A minibinder against aminoglycoside nucleotidyltransferase ANT(2'')-Ia

The starting design was a helical minibinder of 63 residues that lay with its second and third helices against the bacterial enzyme aminoglycoside nucleotidyltransferase ANT(2'')-Ia. All structures and binding outcomes described here were computational estimates, and none was measured.

Target sequence: MNDLHLALLGSLLRAADRRRLPLWIGGGWAIDARLGRITRPHDDLDLTFPGERRAEFEEMITELGGQVGEETDYGFLAEVRGVLLDCEPAWWTGHAYEVTGAPRGACPEQAEGQLGDLRLRCSSWEAVAWDYLYYGDEVPVSQWPAKHHHSYALVRAALGDEAMERLRVAFSAHRTP

Starting design: MDLTYEEIEEIVKELFEENPKYSAKKVFNIIIKKYPIDPKDYNDVFPFIYRVLRELKEEYRRQ

Backbone model:
Amino acid sequence: MNDLHLALLGSLLRAADRRRLPLWIGGGWAIDARLGRITRPHDDLDLTFPGERRAEFEEMITELGGQVGEETDYGFLAEVRGVLLDCEPAWWTGHAYEVTGAPRGACPEQAEGQLGDLRLRCSSWEAVAWDYLYYGDEVPVSQWPAKHHHSYALVRAALGDEAMERLRVAFSAHRTP
Amino acid sequence: MDLTYEEIEEIVKELFEENPKYSAKKVFNIIIKKYPIDPKDYNDVFPFIYRVLRELKEEYRRQ
Repeated sequence: MNDLHLALLGSLLRAADRRRLPLWIGGGWAIDARLGRITRPHDDLDLTFPGERRAEFEEMITELGGQVGEETDYGFLAEVRGVLLDCEPAWWTGHAYEVTGAPRGACPEQAEGQLGDLRLRCSSWEAVAWDYLYYGDEVPVSQWPAKHHHSYALVRAALGDEAMERLRVAFSAHRTP
Repeated sequence: MDLTYEEIEEIVKELFEENPKYSAKKVFNIIIKKYPIDPKDYNDVFPFIYRVLRELKEEYRRQ
């Protein structure tokens, strides 16, 4: 499972580089890339793409033998070589790409992740943490699957208590009327 | 063609009446497809939509 994801990720990154199309890996793979090691089995690839270049990104998927699937509330799903891609746009703000609703700096310009020989752009620790804060707003922590507990613990350890507290304060202010 | 936050709130209420199950992201994406909102404003507009929608869902649940 993970070997297929890593092989596909390498193909996606090469195809994106040929187009000068930045991509950011998100979710559980972003955590592992930032840690430089695989911490658990993964089910899919979460990808962030430049929203104004969506058609180009879909063309890239098709050229790799994939198929663009259903529209989601935030983006779209696709499948390539049996691997599910969960794709979300980021938008250019004048100085950086940002994911709407995520903390600033969600899409760092530098390739900050490493998985074996792959260097790759990844969602920021703060953006990944923010996703768990949103998830906790919708699903009680006592009902979280084990993979979410595992991943959230890694994110909290990486950010540290001070940064995590600042993020929780910002999130509370963001959701309050 | 700039929307005011009052106008955005009314659109969110209309969308909620159409489908109370719409997520904040869904409502946001409907709005940015129909109205020319500059992406530099997305991180101000989305939290507003989120808060309005959350209030509406809480009121709906109590009824």

The binder's second helix met the target loop residues D73, Y74 and T100. Its third helix ran from the target's W91, past T100 and G101, to Y134, D137 and the stretch from H174 to P177. Each step applied one or more edits to the reference, meaning the best design up to that point.

The first step was K26W+K33V+R54L. Binder K26 had rested on target D73, K33 had grazed target E71, and R54 had formed a salt bridge with target D137 while lying against the like-charged R175. Computed binding went down sharply, and the variant could not be placed reliably. Three positive side chains near acidic residues had become hydrophobic, which may have cost electrostatic attraction, though no single edit could be blamed.

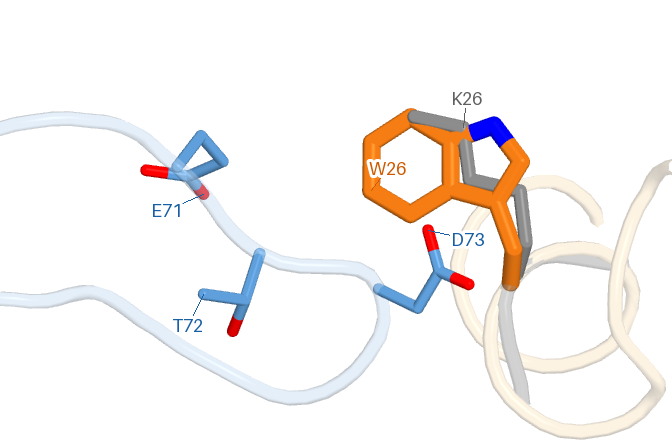
K26W near target E71, T72 and D73, overlaid on the earlier design's pose, with the old side chain gray, the new one orange and target residues blue. These views use one predicted model apiece and draw its polar contacts as dashes; some don't hold up in repeat predictions, and the text doesn't count them.

F46Q replaced a binder ring that lay against target T100, G101 and Y134. The edit was predicted to be strongly deleterious, leaving no trustworthy model of the complex. A flexible, polar glutamine probably could not replace the broad nonpolar face that phenylalanine laid over this surface.

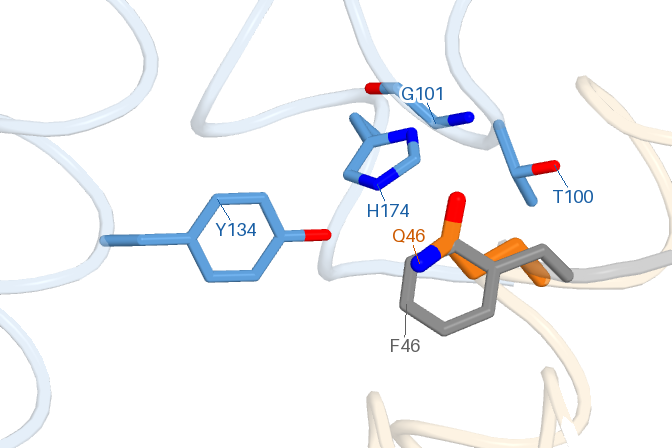
F46Q with target T100, G101, Y134 and H174.

In K26R+N29R+N43Q, the binder gave up the lysine on target D73 and the asparagines that hydrogen-bonded to the backbone of target D73 and G101, respectively. The variant was far inferior by the score, and its position was uncertain. Backbone hydrogen bonds demand a precise reach, so the longer side chains may have overshot.

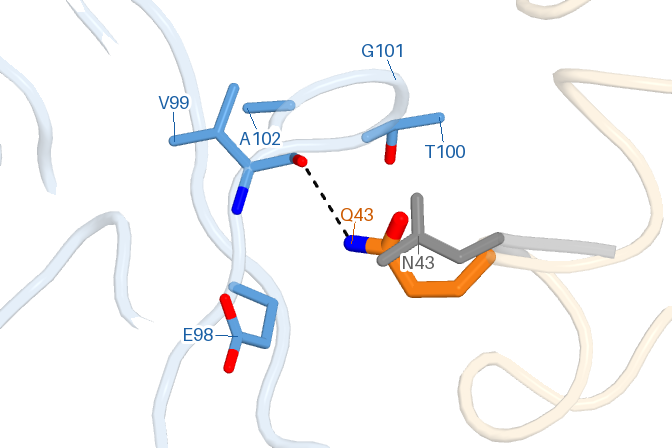
N43Q beside target E98, V99, T100, G101 and A102.

E55M changed a third-helix residue that had no lasting contact with the target. It was predicted to be neutral and was not retained. The methionine found no steady partner either, so its added hydrophobicity apparently had nothing to act on.

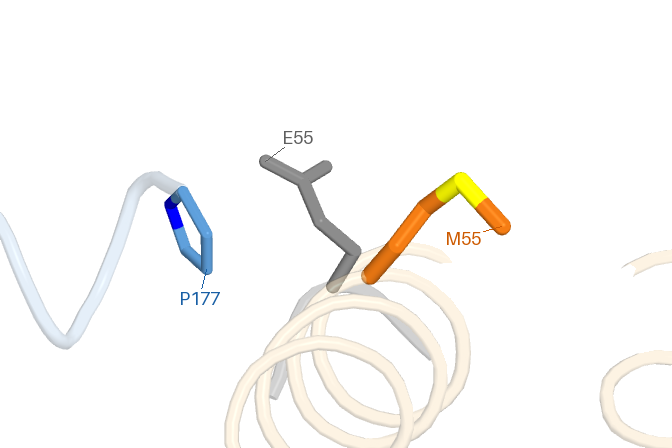
E55M and target P177.

Next came Y42R+R51K. Binder Y42 had leaned on target W91 and T100, and R51 had lain along target R175, T176 and P177. The modelled interface deteriorated severely, with no dependable binding arrangement. Both edits removed a flat group suited to packing, an aromatic ring and a guanidinium, and either loss could have been responsible.

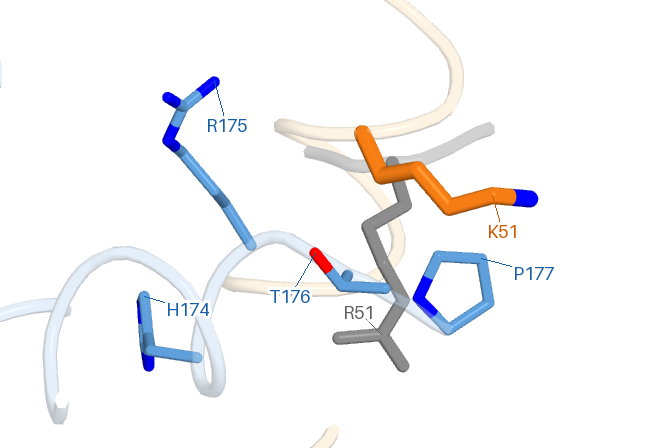
R51K with target H174, R175, T176 and P177.

F28Y+F46T altered two binder phenylalanines that both touched target T100, with F46 also reaching G101 and Y134. The pair was computed to be highly unfavorable, and the prediction settled on no clear placement. Threonine, like glutamine before it, lacked the ring at position 46, but the added hydroxyl at position 28 could also have done the harm.

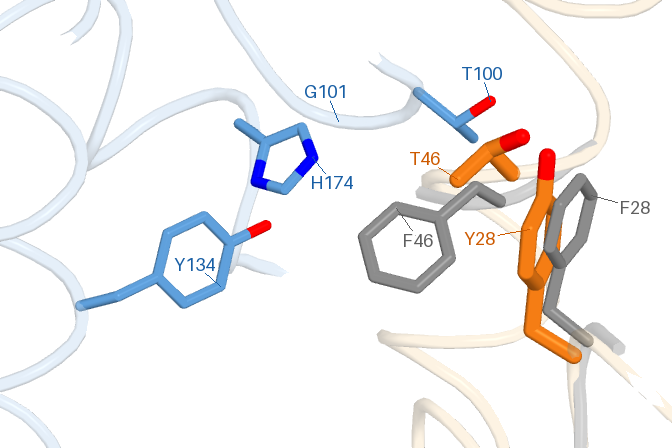
F46T and F28Y, overlaid on the earlier design's pose, with target T100, G101, Y134 and H174.

F46Y+P47G+R54Y reworked the third helix, where binder F46 covered target T100, G101 and Y134, P47 touched target H174, and R54 sat between the opposite charges of target D137 and R175. Computed binding went up, and this variant became the reference. Y46 stayed on T100 and G101 but left Y134, while G47 and Y54 had no steady partners. Binder Y50 also lost its hydrogen bond to target D137, and R51 its contact with target T176. These losses did not explain the gain. Relief of repulsion from R175 or removal of a proline from the helix may have contributed, but the edits were never separated.

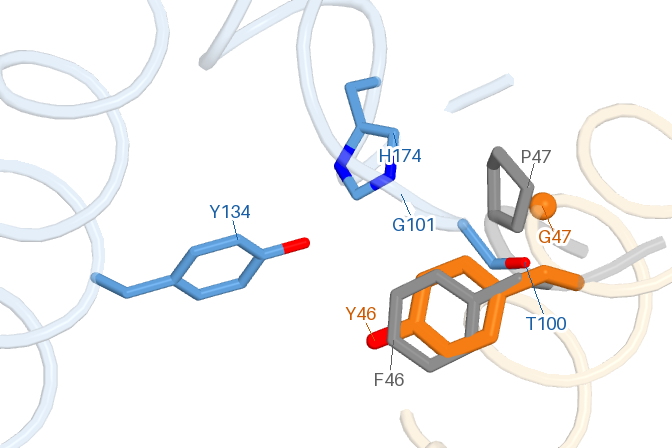
F46Y and P47G with target T100, G101, Y134 and H174.

K25G removed a binder side chain that lay on target Y74, formed a salt bridge with E88 and donated a hydrogen bond to the backbone of T100. The modelled interface deteriorated drastically, and no credible complex emerged. Glycine offered nothing to pack against Y74, and its flexibility may also have loosened the second helix.

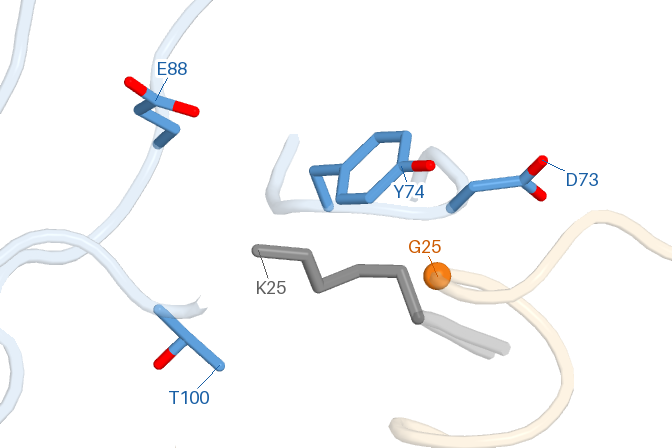
K25G with target D73, Y74, E88 and T100.

S23A+K26R+F28W changed the binder serine hydrogen-bonded to target D73, the lysine resting on that aspartate, and the ring on target T100. The combination was predicted to be very deleterious. A23 lost contact, R26 gained a salt bridge with D73, and W28 remained on T100. Elsewhere, binder K25 packed against T100, and Y50 and R51 recovered their contacts with target D137 and T176. The missing serine hydroxyl or the bulkier ring may have outweighed these additions.

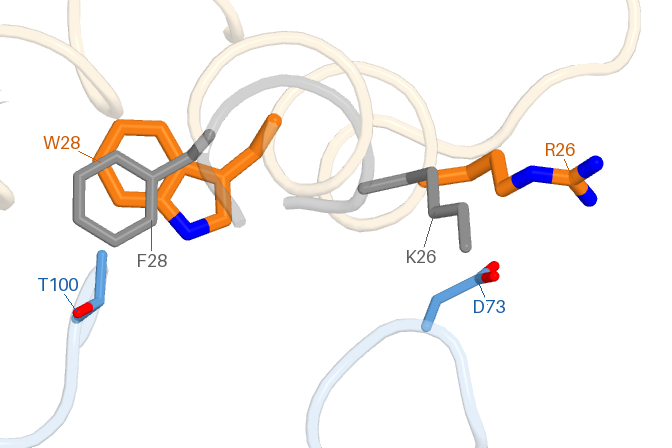
K26R and F28W with target D73 and T100.

In S23K+K40H, the binder's hydrogen bond from S23 to target D73 was again involved, along with a lysine that only brushed target T93. By the score, the result was much inferior. K23 formed a salt bridge with target E138 instead, and H40 packed against T93 and hydrogen-bonded to its backbone. Binder Y50 regained target D137, while R51 left target P177. As in the preceding step, new contacts came without the bond from position 23 to D73, suggesting that this bond helped to seat the binder.

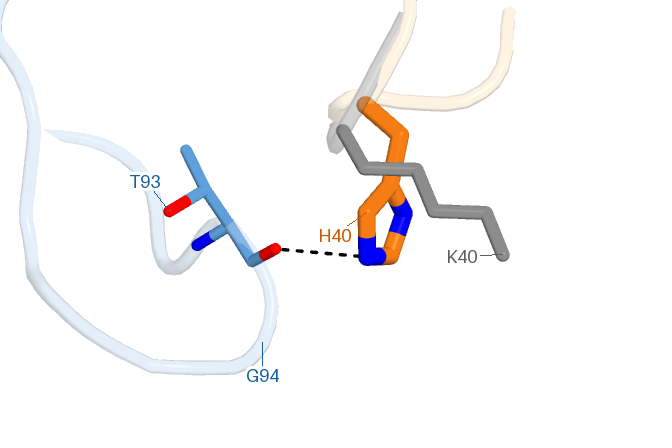
K40H with target T93 and G94.

F28W was then made alone, enlarging the binder ring that touched target T100. Computed binding went down. The tryptophan still met T100, and binder K25 gained a contact with target D73, so lost contacts were not the explanation. The indole may have fitted the available space less well.

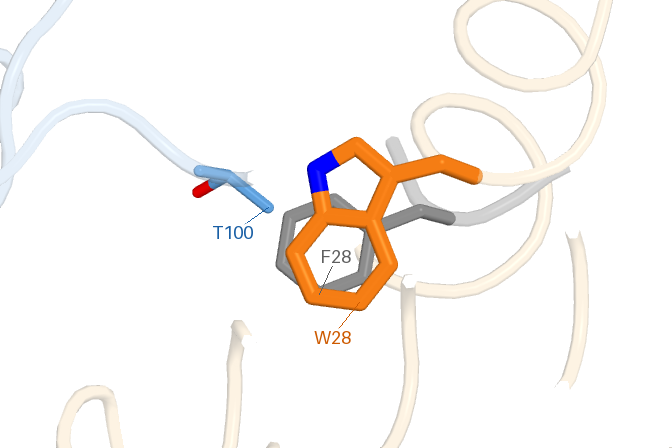
F28W and target T100.

F28Y, also alone, added a hydroxyl to the same ring beside target T100. This was computed to be strongly unfavorable, and the binder no longer had a well-defined position. The hydroxyl may have been crowded or buried without a partner. This edit could thus have accounted for the earlier outcome of F28Y+F46T by itself.

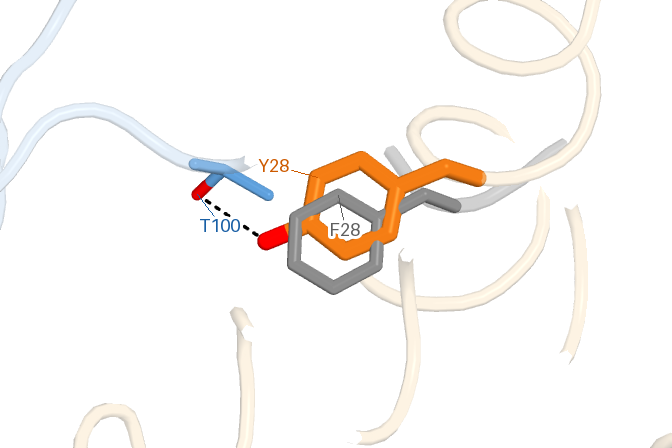
F28Y and target T100.

K25M exchanged the binder lysine that engaged target Y74, E88 and the T100 backbone for an uncharged chain of similar length. The modelled interface improved, and the edit entered the reference. M25 kept only the packing on Y74, while binder Y50 traded its contact with target Y134 for a hydrogen bond to R175. Taken with K25G, this suggested that the useful part of the lysine had been its nonpolar stem. Its polar bonds may not have repaid the cost of taking a charge out of water.

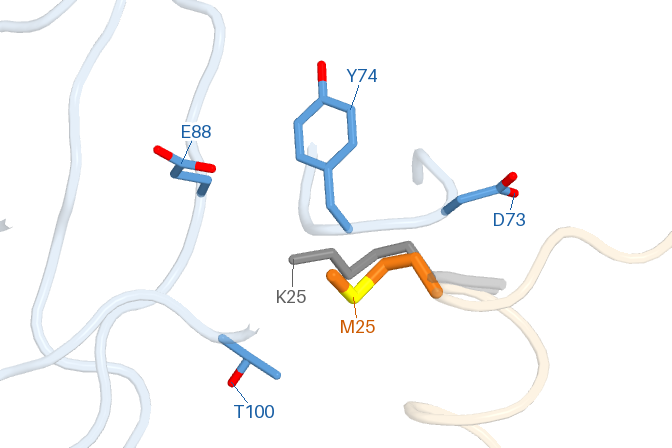
K25M with target D73, Y74, E88 and T100.

P39V+E55R involved a binder proline that skimmed target W91, W92 and T93, and a glutamate clear of the interface. The variant was inferior by the score. V39 packed against W91, and R55 found no partner. Binder Y50 returned to target Y134 and D137, dropping its hydrogen bond to R175, and R51 packed against R175. The contacts gave no clear reason for the decline, although proline may have suited the beginning of the helix better.

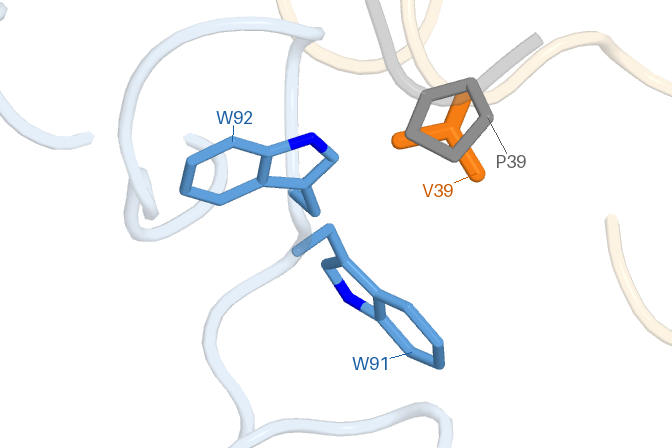
P39V with target W91 and W92.

K26T+Y42E+E55D changed the binder lysine on target D73, the tyrosine on target W91, and the glutamate at position 55 that had no partner. Computed binding fell steeply, with no convincing placement. Position 42 had again lost its ring, this time to a carboxylate poorly suited to a tryptophan face, but the loss of positive charge near D73 was also a plausible cause.

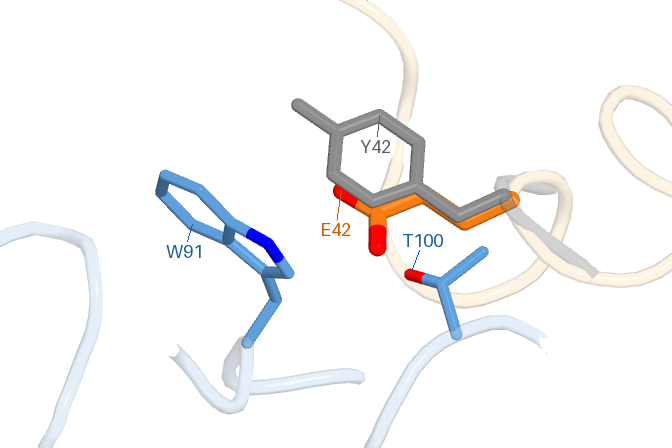
Y42E, overlaid on the earlier design's pose, with target W91 and T100.

K26Q+K40E replaced two binder lysines, one on target D73 and one at the fringe of target T93. The predicted effect was heavily deleterious. Q26 still lay on D73 and even hydrogen-bonded to it, while E40 remained marginal. The contacts did not account for the drop, but a more negative binder may have been less attracted to this acidic target surface.

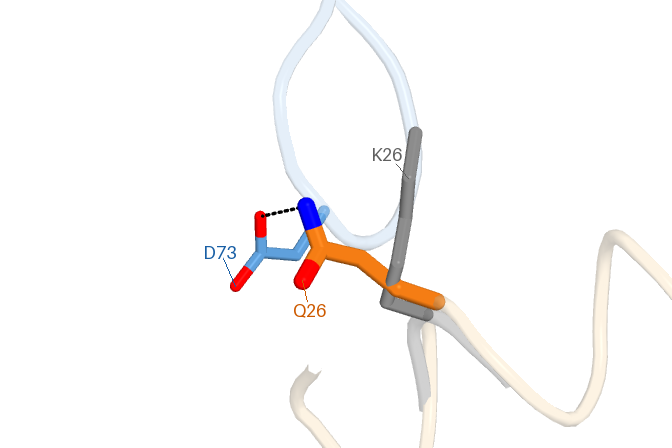
K26Q and target D73.

F28N put a small amide in place of the binder ring on target T100. The modelled interface deteriorated greatly, and the complex could not be predicted with confidence. With larger, hydroxylated and smaller replacements all disfavored, the position appeared to need both the shape and the nonpolar character of phenylalanine.

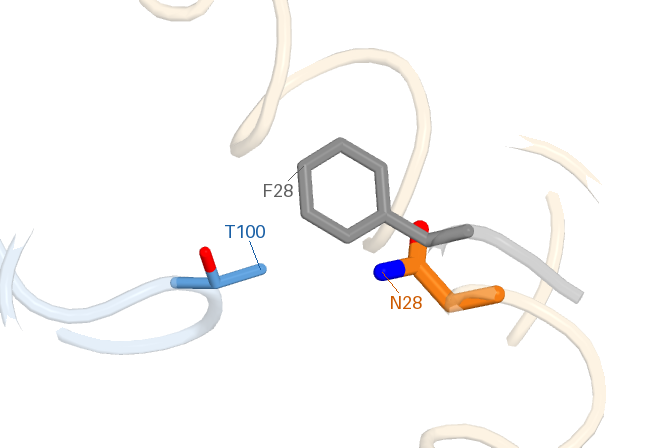
F28N and target T100.

E17K+Y50F reversed a charge in the binder's first helix, away from the target, and removed the hydroxyl from a tyrosine that packed on and hydrogen-bonded to target R175. The pair was predicted to be beneficial and became the reference. F50 kept the packing on R175, and K17 made no steady contact. The ring alone seemed sufficient beside the arginine, but the gain could also have come from longer-range effects of the added positive charge.

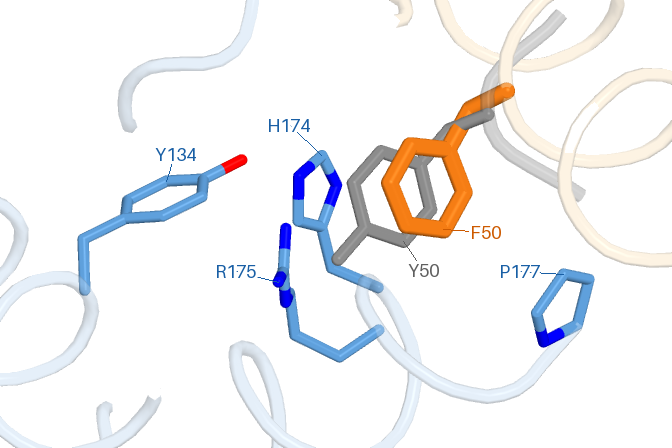
Y50F with target Y134, H174, R175 and P177.

S23N+K40G+F50D changed the binder serine bonded to target D73, the lysine at the edge of target T93, and the ring on target R175. The combination was computed to be unfavorable. N23 preserved the hydrogen bond and G40 stayed peripheral, whereas D50 left R175 and only grazed target H174. No salt bridge replaced the lost ring packing, which was the likeliest, though unproven, cause.

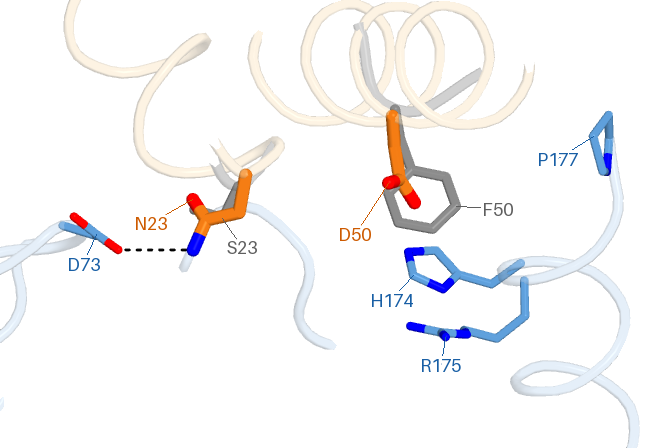
F50D and S23N with target D73, H174, R175 and P177.

The best design overall was therefore the reference carrying E17K+K25M+F46Y+P47G+Y50F+R54Y. It was far superior to the start by the score, and its interface was predicted with confidence. In that model, binder I32 also packed on target W91, Y46 reached target H174, and Y54 joined R51 on target P177.

Final design: MDLTYEEIEEIVKELFKENPKYSAMKVFNIIIKKYPIDPKDYNDVYGFIFRVLYELKEEYRRQ

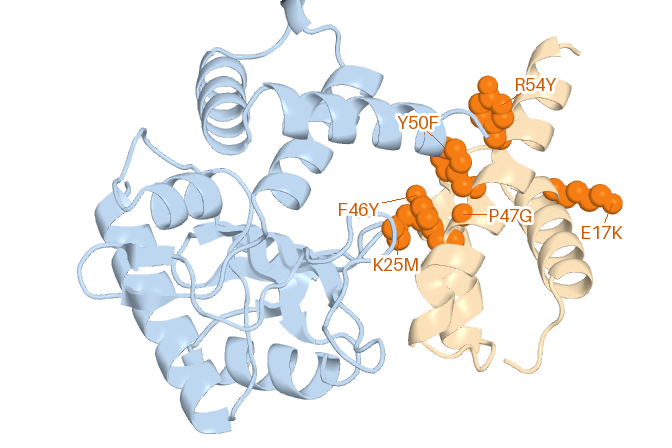
The whole final complex, with the target pale blue, the binder pale orange and the side chains that differ from the start as orange spheres.

For this target, the predictions favored nonpolar and aromatic packing framed by short polar side chains. The clearest preferences, from single edits, were for methionine at binder position 25 against target Y74, phenylalanine at 28 against target T100, and an aromatic ring at 46 over target T100 and G101. Combined edits gave weaker support for rings at 42 against target W91 and at 50 against target R175, and for arginine at 51 and tyrosine at 54 beside target P177. They also favored keeping the binder's S23, K26 and N29 around target D73, and N43 at the backbone of target G101.

The predictions argued against glycine at 25, against tryptophan, tyrosine or asparagine at 28, and against a flexible polar residue at 46. Variants that removed the lysine at 26 or the ring at 42 or 50 all fared worse, though always in company with other edits. Extra salt bridges and hydrogen bonds were a poor guide, since several variants gained them while computed binding fell, and K25M gave them up while it rose.